# A nanobody against a homeobox-leucine zipper protein: design review

The starting design was a 123-residue nanobody set against a mostly helical surface of its target, a homeobox-leucine zipper protein from malvids. All structures and outcomes described here were computed, and none was checked by experiment.

Target sequence: MEKKKRLTSEQLDSLESSFQEEIKLDPDRKMKLARELGLQPRQVAVWFQNRRARWKAKQLERLYDSLKLEFDAVSREKQKLQDEVS

Starting nanobody: QVQLQESGGGLVQAGGSLRLSCTASGRTDNINLMGWFRQAPGKDREFVAAISGSGRSTDNAGSVKGRFTISRDNAKNTVYLQMNSLKPEDTAVYYCAAEVPRSSGSYDYDYYWGQGTQVTVSS

Co-folded model of the target and the binder:
Amino acid sequence: MEKKKRLTSEQLDSLESSFQEEIKLDPDRKMKLARELGLQPRQVAVWFQNRRARWKAKQLERLYDSLKLEFDAVSREKQKLQDEVS
Amino acid sequence: QVQLQESGGGLVQAGGSLRLSCTASGRTDNINLMGWFRQAPGKDREFVAAISGSGRSTDNAGSVKGRFTISRDNAKNTVYLQMNSLKPEDTAVYYCAAEVPRSSGSYDYDYYWGQGTQVTVSS
């Protein structure tokens, strides 16, 4: 019997709310959340680990995208100034 | 719209200390995670430290564990990085970062960062 293992939106909302309060998961919080959400304690632990990792990756991605946009704008302005030498 | 302004960078001798501050302005009533990243000359950006929205829970990169402490004053919309026992390897531009819900009660986020503040640790 293979059931879909994806989290429901209610489970995700509760996990996200708990993460916003405390980003680290002690054993008591893990067991409590697992019981309340009908999840295995390991599922809760993995979710928290992945959520922290996702935040770090997203921040680095956004910083890169923002710097690239600024670099491209500065590069266009430099080209305009070089063209004015004529 | 959230703007982040870092301060507290500068030149310091190895073994010394600095305290970085980052103050958020604009739409600040719902800022979630805040933290610090850094980029050393010739290296990729790396995570330094993070603090939860409540300010009660922190995470530090292994390279700074025991030397750097992140803290937060939500009344002032300010996050701090206390950097002790500084090493030349800590020389970098330090960037403040924030995670902000796109709408009240949302778990869909925008990500903001400041312009950076230079920290230089001389040997």
């Amino acid at each position: 019997m293979e059931k879909k293992k994806r989290l429901t939106s209610e489970q995700l909302d509760s996990l996200e709310s708990s993460f916003q309060e405390e980003i680290k998961l002690d054993p008591d919080r893990k067991m409590k959340l697992a019981r309340e959400l009908g999840l295995q304690p390991r599922q809760v632990a993995v979710w928290f680990q992945n959520r922290r990792a996702r935040w770090k990756a997203k921040q680095l991605e956004r910083l890169y995208d923002s710097l690239k946009l600024e670099f491209d704008a500065v590069s266009r302005e430099k080209q305009k100034l070089q063209d004015e030498v004529s | 719209q959230v703007q982040l302004q870092e301060s507290g960078g500068g030149l310091v001798q190895a073994g010394g200390s600095l305290r970085l501050s980052c103050t958020a302005s604009g739409r600040t009533d719902n800022i979630n995670l805040m933290g610090w990243f850094r980029q050393a000359p010739g290296k990729d950006r790396e995570f330094v430290a993070a603090i939860s929205g409540s300010g009660r829970s922190t995470d530090n990169a292994g390279s700074v564990k025991g030397r750097f402490t992140i803290s937060r004053d939500n009344a002032k919309n300010t996050v701090y990085l206390q950097m002790n026992s500084l090493k030349p390897e800590d020389t970098a531009v330090y960037y403040c970062a924030a995670e902000v819900p796109r709408s009240s009660g949302s778990y869909d986020y925008d990500y903001y960062w400041g312009q950076g503040t230079q920290v230089t640790v001389s040997s």

Numbering is sequential along each chain and follows no antibody scheme. Binder residues L33, F37, F47, A50, E99 and Y111 gathered around target W55, while framework residues R45 and W113 met target L63. CDR2 lay along target E21 to K24. In CDR3, E99 formed a salt bridge with target R51, and Y107 and Y109 reached the target helix bearing D13, E16 and Q20. This was the first baseline, the running best on which each new design was built and against which it was judged.

## Design 1: L33Y, A97T and S106L

Introduced into the binder, L33Y, A97T and S106L gave a predicted affinity that was severely compromised. L33 had rested against target F19, I23 and W55, and A97 against target Q59, while S106 had no stable partner. No reliable pose emerged. Tyrosine may have crowded the hydrophobic patch, but its effect could not be separated from the others.

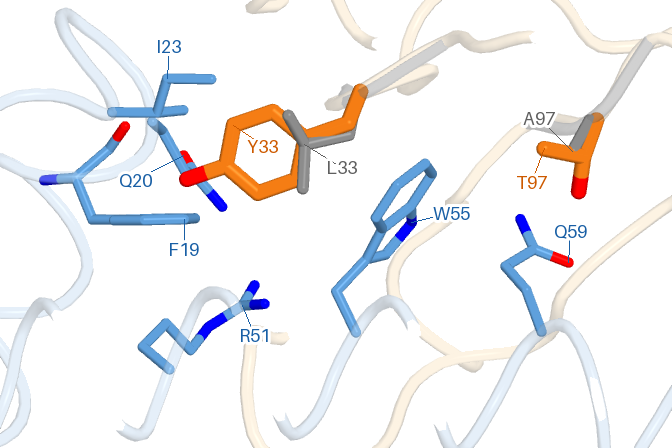
L33Y and A97T overlaid on the earlier pose near target F19, I23, W55 and Q59, with old side chains gray, new ones orange and target residues blue. Here and below, any dashes link polar atoms that lie close in one sampled model; only those that persist from model to model count as bonds in the text.

## Design 2: Y109H

Taken on its own, Y109H appeared binding-neutral in the prediction. Histidine kept the hydrogen bond to target E16 but gave up tyrosine's bond to target Q20 and its packing against R51. Those contacts may have been dispensable, or offset by new ones such as binder Y95 against target L63. The baseline kept tyrosine.

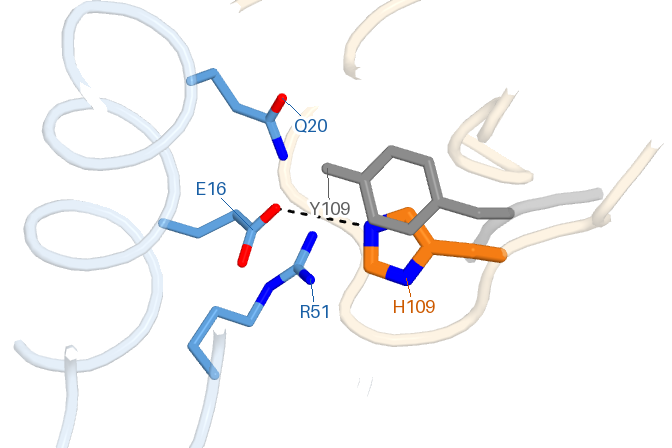
Y109H beside target E16, Q20 and R51.

## Design 3: E99Q and Y111D

Given E99Q and Y111D, the binder was expected to bind the target less well. Glutamine removed the charge that had paired with target R51, and aspartate replaced a ring spanning target W55, K58, Q59 and R62. Either loss could have mattered, and the pose was too uncertain to show new contacts.

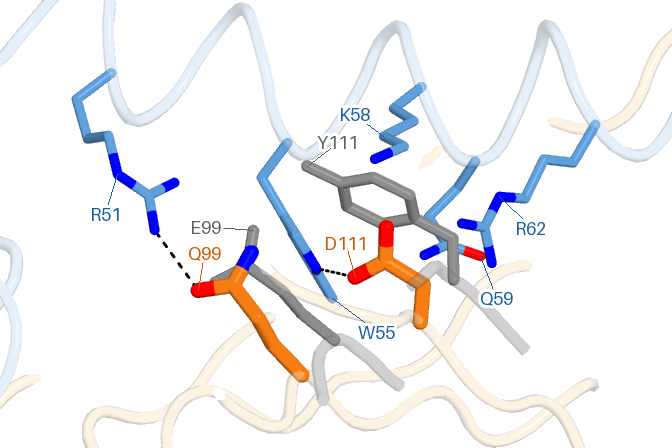
E99Q and Y111D with target R51, W55, K58, Q59 and R62.

## Design 4: N32T, S54R and E99R

Following N32T, S54R and E99R, the modelled complex showed greatly impaired binding. N32 had touched target Q20, and S54 had hydrogen-bonded to the backbone of target E21. Arginine at binder position 99 would face target R51 with a like charge, a plausible penalty, though three mutations and no dependable pose left the cause open.

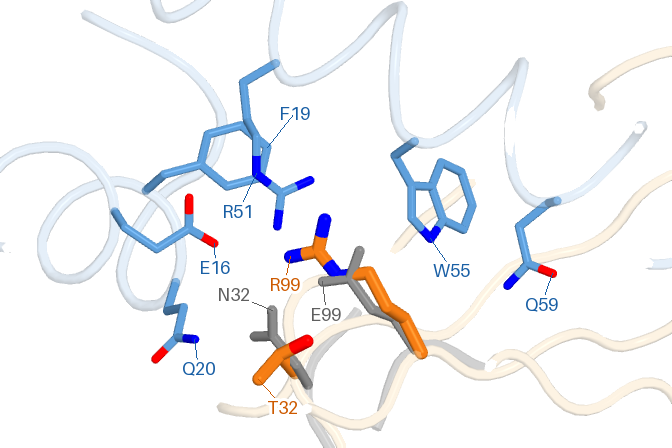
E99R and N32T superimposed on the earlier pose, near target Q20, R51 and W55.

## Design 5: N32D and S52Y

My read on the prediction for N32D and S52Y was a probable large loss in affinity. Binder S52 had only grazed target Q20 to I23, and the mutant could not be placed reliably. Tyrosine may have been too large beside that stretch, or the new aspartate unwelcome near the target's glutamates.

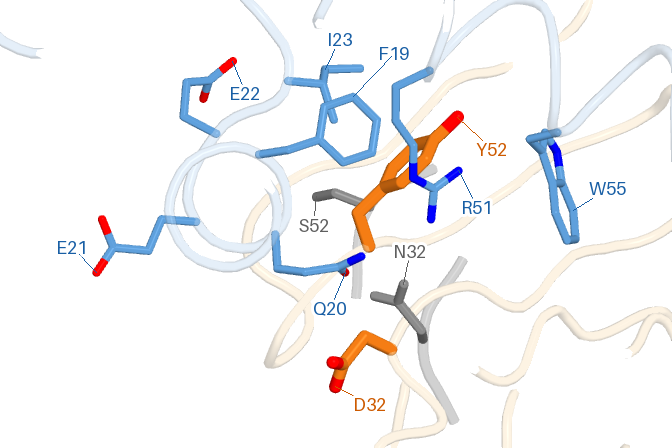
S52Y and N32D near target F19 to I23, R51 and W55.

## Design 6: G53A and Y107R

Introduced together, G53A and Y107R improved the predicted affinity. Where glycine had hardly reached target Q20, A53 packed against it and made a backbone-to-backbone hydrogen bond. Y107 had leaned on target D13 and E16; arginine kept the E16 contact, added target L12 and formed a salt bridge with D13.

A long cationic side chain suits this acidic helix face, and alanine may have steadied CDR2, but neither was tested alone. Both entered the baseline.

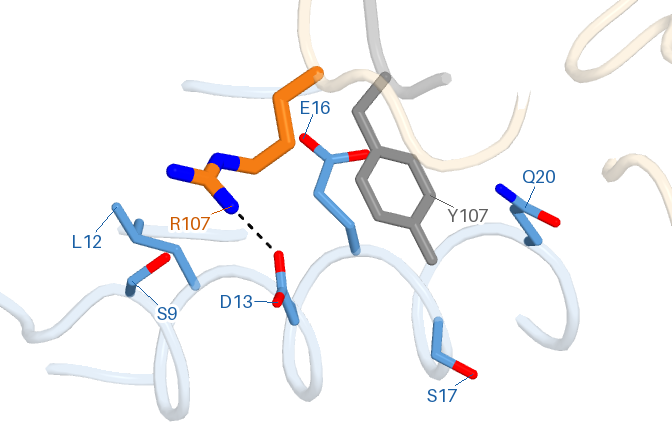
Y107R beside target L12, D13 and E16.

## Design 7: S104P

By itself, S104P appeared to favor binding in the model. Neither serine nor proline held a contact with the target. Elsewhere, a hydrogen bond to target Q59 passed from the backbone of binder A98 to that of Y112. The contacts did not explain the gain, although proline may have restricted CDR3 to a useful shape. S104P was carried forward.

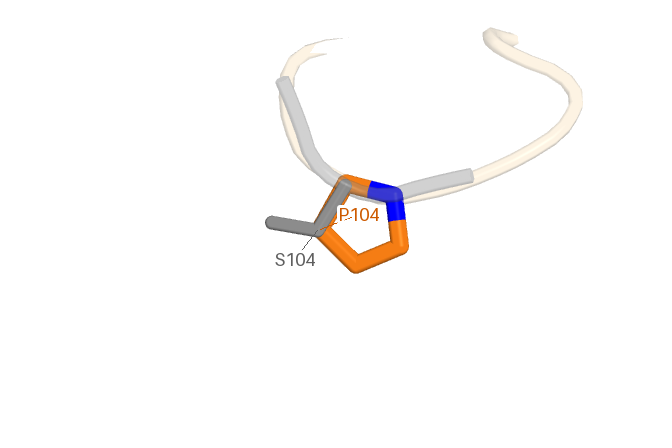
S104P, with no target residue near enough to draw.

## Design 8: N32Q and E99W

With N32Q and E99W, the binder was predicted to bind far worse. N32 only brushed target Q20 and R51 in this baseline, whereas E99 paired with target R51 and lay against W55. Trading that acid for a bulky neutral ring seemed the likelier cause, but there was no trustworthy pose to support the idea.

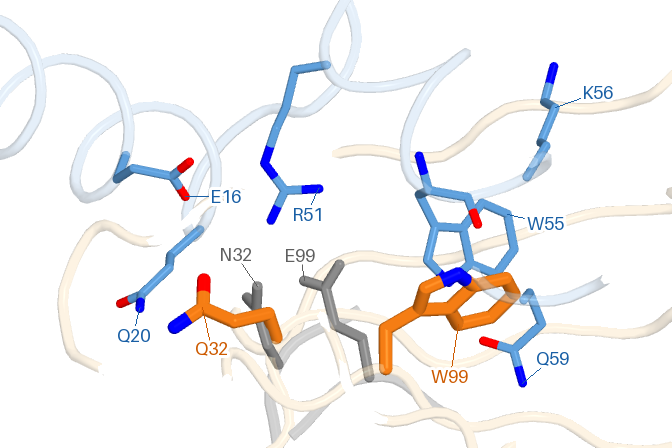
E99W and N32Q overlaid on the earlier pose, near target Q20, R51 and W55.

## Design 9: N32K, G35P and S57R

After N32K, G35P and S57R, computed binding was sharply impaired. N32 and G35 had made only glancing contact, while S57 had met target E22 and hydrogen-bonded to the backbone of I23 and K24. The complex had no settled pose. Arginine may have disrupted those bonds, proline may have distorted the binder strand near target W55, and lysine may have been repelled by target R51.

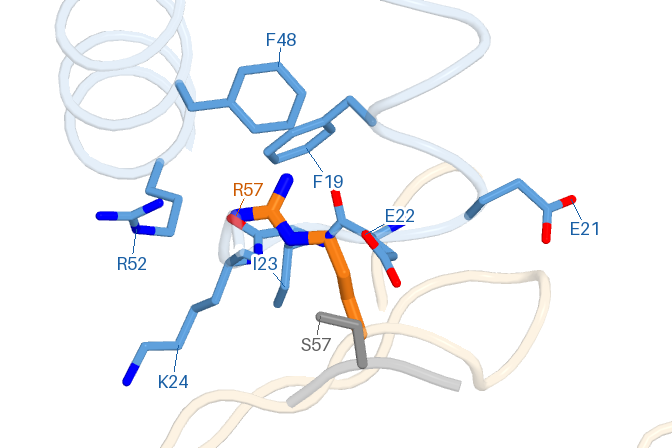
S57R placed on the earlier pose, beside target E22, I23, K24 and R52.

## Design 10: I51F, S52N and Y111S

I read the prediction for I51F, S52N and Y111S as a probable steep drop in affinity. I51 had scarcely touched target I23, but S52 by then hydrogen-bonded to the backbone of target E21, and Y111 covered two turns of the target helix from W55 to R62. With the new pose uncertain, added bulk in CDR2 and loss of the ring both remained possible causes.

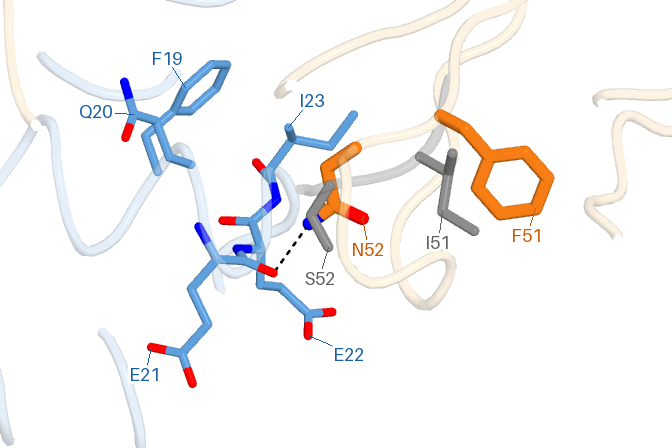
S52N and I51F along target F19 to I23.

## Design 11: Y111D

Introduced alone, Y111D compromised the predicted affinity. Aspartate formed a salt bridge with target K58 and hydrogen bonds to target W55 and Q59, but lost the ring's packing against W55 and R62. Binder F47 and A50 also came away from target W55. The polar bonds, which compete with water, apparently did not repay the lost packing.

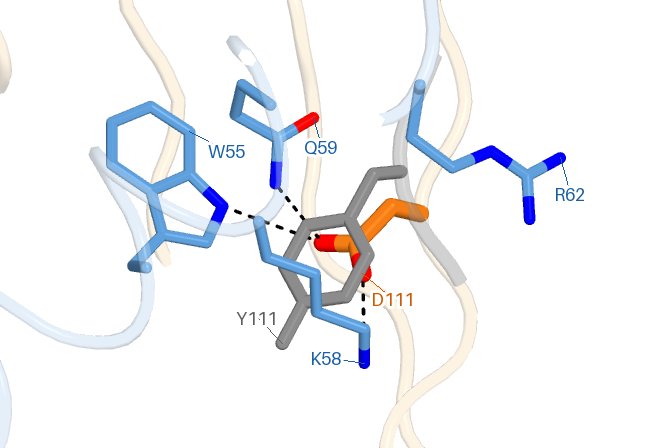
Y111D against target W55, K58, Q59 and R62.

## Design 12: N30G, L33I and P101R

Taken as a set, N30G, L33I and P101R appeared to favor binding in the prediction. I33 met the same target residues as leucine had: F19, I23 and W55. Binder position 30 still had no stable contact, R101 just reached target Q20, and binder Y109 lost its packing against target R51.

These contacts offered no clear explanation. A better fit of isoleucine or a change in loop flexibility was possible, and all three mutations joined the baseline.

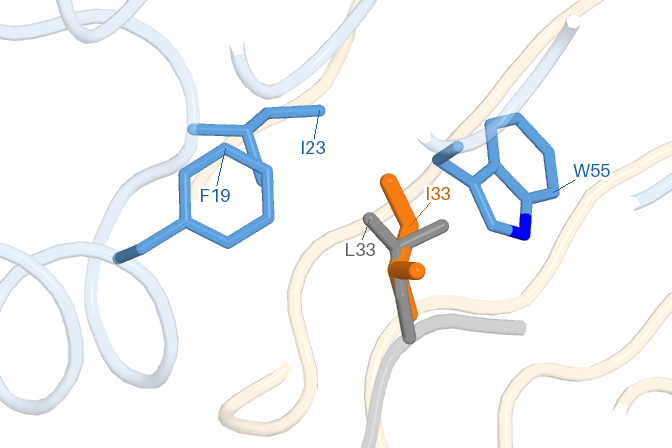
L33I among target F19, I23 and W55.

## Design 13: Y111D on the updated baseline

Given Y111D, the updated binder was expected to bind worse. Aspartate again paired with target K58 and hydrogen-bonded to Q59, without replacing the ring's contacts with target W55 and R62. Binder F47 lost target W55, and binder W113 lost target Q59 while gaining R62. The same result in two backgrounds suggested that coverage mattered more here than charge pairing.

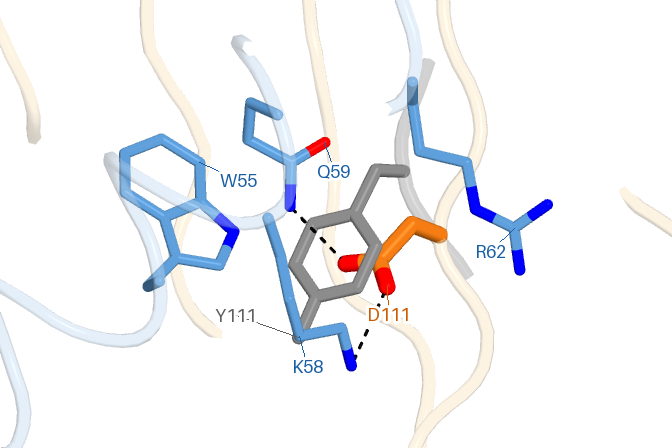
Y111D with target W55, K58, Q59 and R62.

## Design 14: D29F

Following D29F, the modelled complex showed essentially unchanged binding. Neither side chain at this CDR1 position made a lasting target contact, which probably explained why so large a chemical change was tolerated. The baseline retained aspartate.

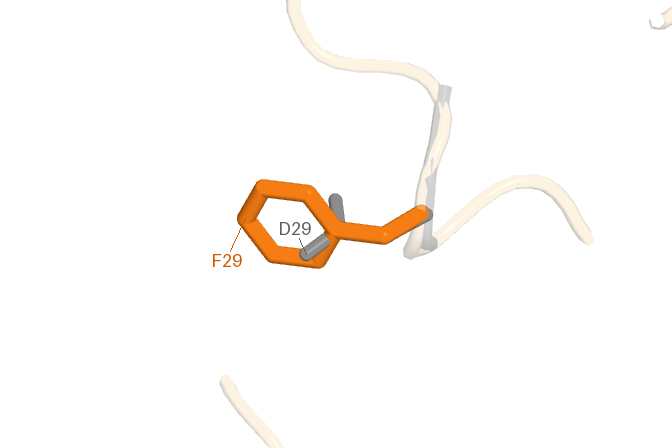
D29F, with no target residue within drawing distance.

## Design 15: I33W and A53L

My read on I33W and A53L was a probable major loss in computed affinity. I33 had fitted against target F19, I23 and W55, and A53 had sat backbone to backbone with target Q20. Both mutations added bulk at close contacts, and no convincing pose resulted. Crowding at binder position 33 would also fit the L33Y design, though neither aromatic was tested alone.

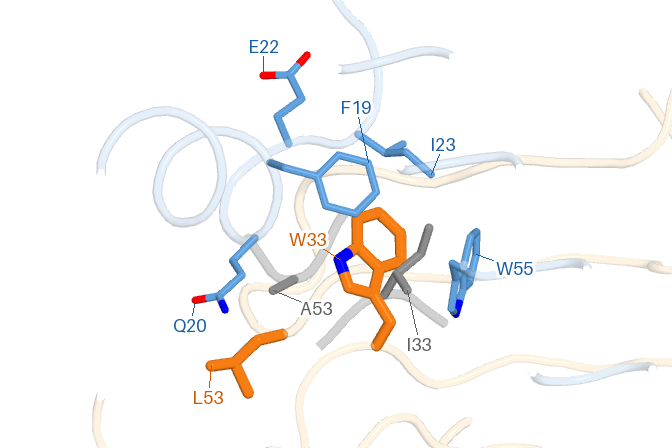
I33W and A53L near target F19, Q20, I23 and W55.

## Design 16: Y111V

Placed in the binder, Y111V gave a much weaker predicted affinity. Valine still touched target K58, Q59 and R62 but missed W55. Binder F37 lost target L60, binder R107 lost target E16, and binder R102 came close to the like-charged target K58. A small hydrophobic group seemed unable to stand in for the ring, and these wider shifts may have added to the cost.

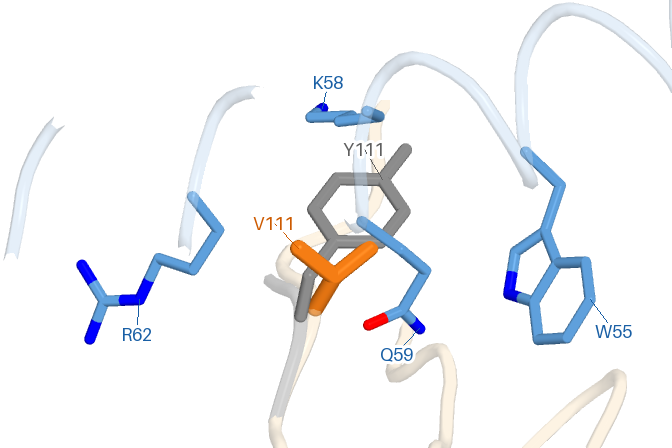
Y111V beside target W55, K58, Q59 and R62.

## Design 17: E99T

On its own, E99T appeared to disfavor binding strongly in the model. Threonine is neutral and shorter than glutamate, so it could not reproduce the salt bridge to target R51 and might have lost the packing against target W55. No reliable pose was found, but this single mutation gave the clearest evidence that E99 mattered.

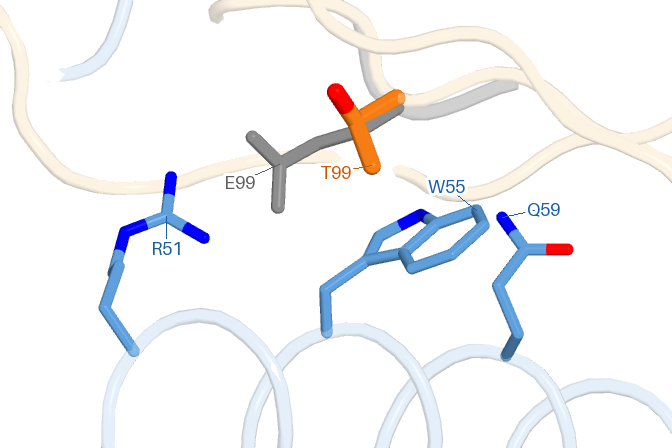
E99T superimposed on the earlier pose, with target R51, W55 and Q59.

## Design 18: A98I and Y111P

With A98I and Y111P, the binder was predicted to bind less well. I98 kept the hydrogen bond from its backbone to target Q59. P111 retained target K58 and R62 but lost W55 and Q59. As with valine, contacts with target L60 and E16 fell away and binder R102 approached target K58. Loss of the ring was a plausible cause, although the contribution of A98I was unknown.

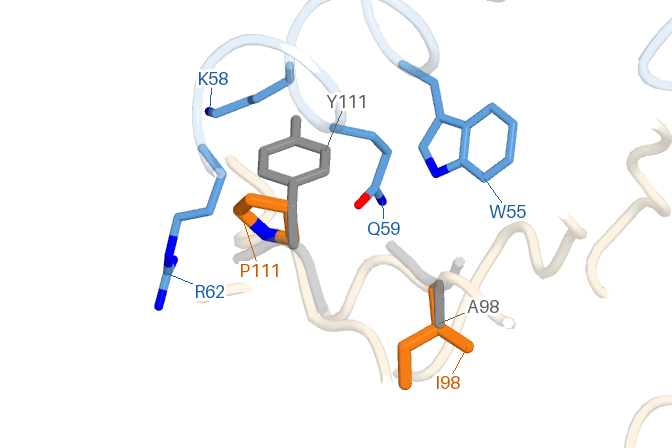
Y111P and A98I near target W55, K58, Q59 and R62.

## Design 19: A50L, A98G and R107N

Following A50L, A98G and R107N, computed binding was heavily impaired. L50 kept target W55 and added K56, and G98 preserved the backbone bond to target Q59. N107 hydrogen-bonded to target R54, abandoning arginine's salt bridge with target D13 and its packing against L12 and E16. Binder I33 also lost target I23. Release of the acidic helix face may have driven the loss, but R107N was not isolated.

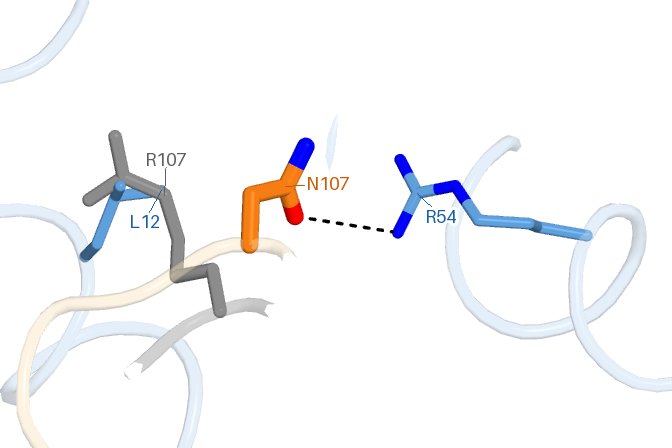
R107N with target L12 and R54, the old binder overlaid on the new pose.

## The final design and what the target wants

Design 12 was the best overall and was predicted to bind far better than the start. It carried G53A, Y107R, S104P, N30G, L33I and P101R, and its interface was modelled with confidence.

Final nanobody: QVQLQESGGGLVQAGGSLRLSCTASGRTDGINIMGWFRQAPGKDREFVAAISASGRSTDNAGSVKGRFTISRDNAKNTVYLQMNSLKPEDTAVYYCAAEVRRSPGSRDYDYYWGQGTQVTVSS

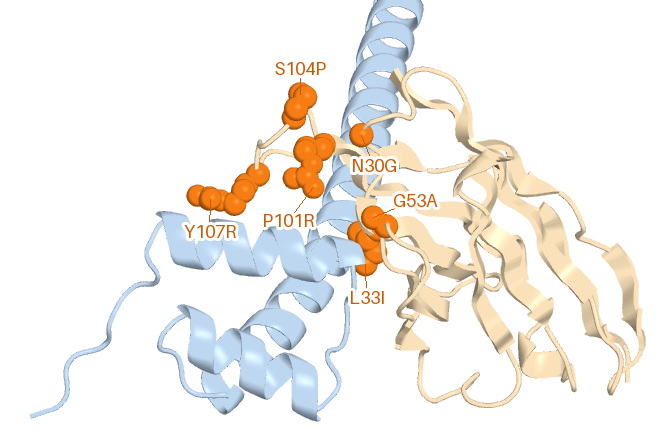
The whole final complex, with the target pale blue, the binder pale orange and side chains that differ from the start as orange spheres.

The predictions favored broad packing around target W55, supplied by binder I33, F37, F47, A50 and Y111. The firmest preferences were tyrosine at binder position 111, where every design with a smaller residue fared worse, and glutamate at 99, opposite target R51. An aliphatic residue at 33 and arginine at 107, facing target D13, were also favored, though only combined mutations supported them.

Along target Q20 to K24, the favored binder used small CDR2 residues, S52, A53, S54 and S57, to hydrogen-bond to the target backbone. Binder R56 and D59 added salt bridges but were never varied. Binder position 109 accepted tyrosine or histidine as a partner for target E16, and proline at 104 helped without a steady contact of its own.

The predictions argued against removing the acid at binder position 99 or trading the ring at 111 for a salt bridge. More tentatively, they disfavored aromatics at 33 and added bulk at the small CDR2 positions.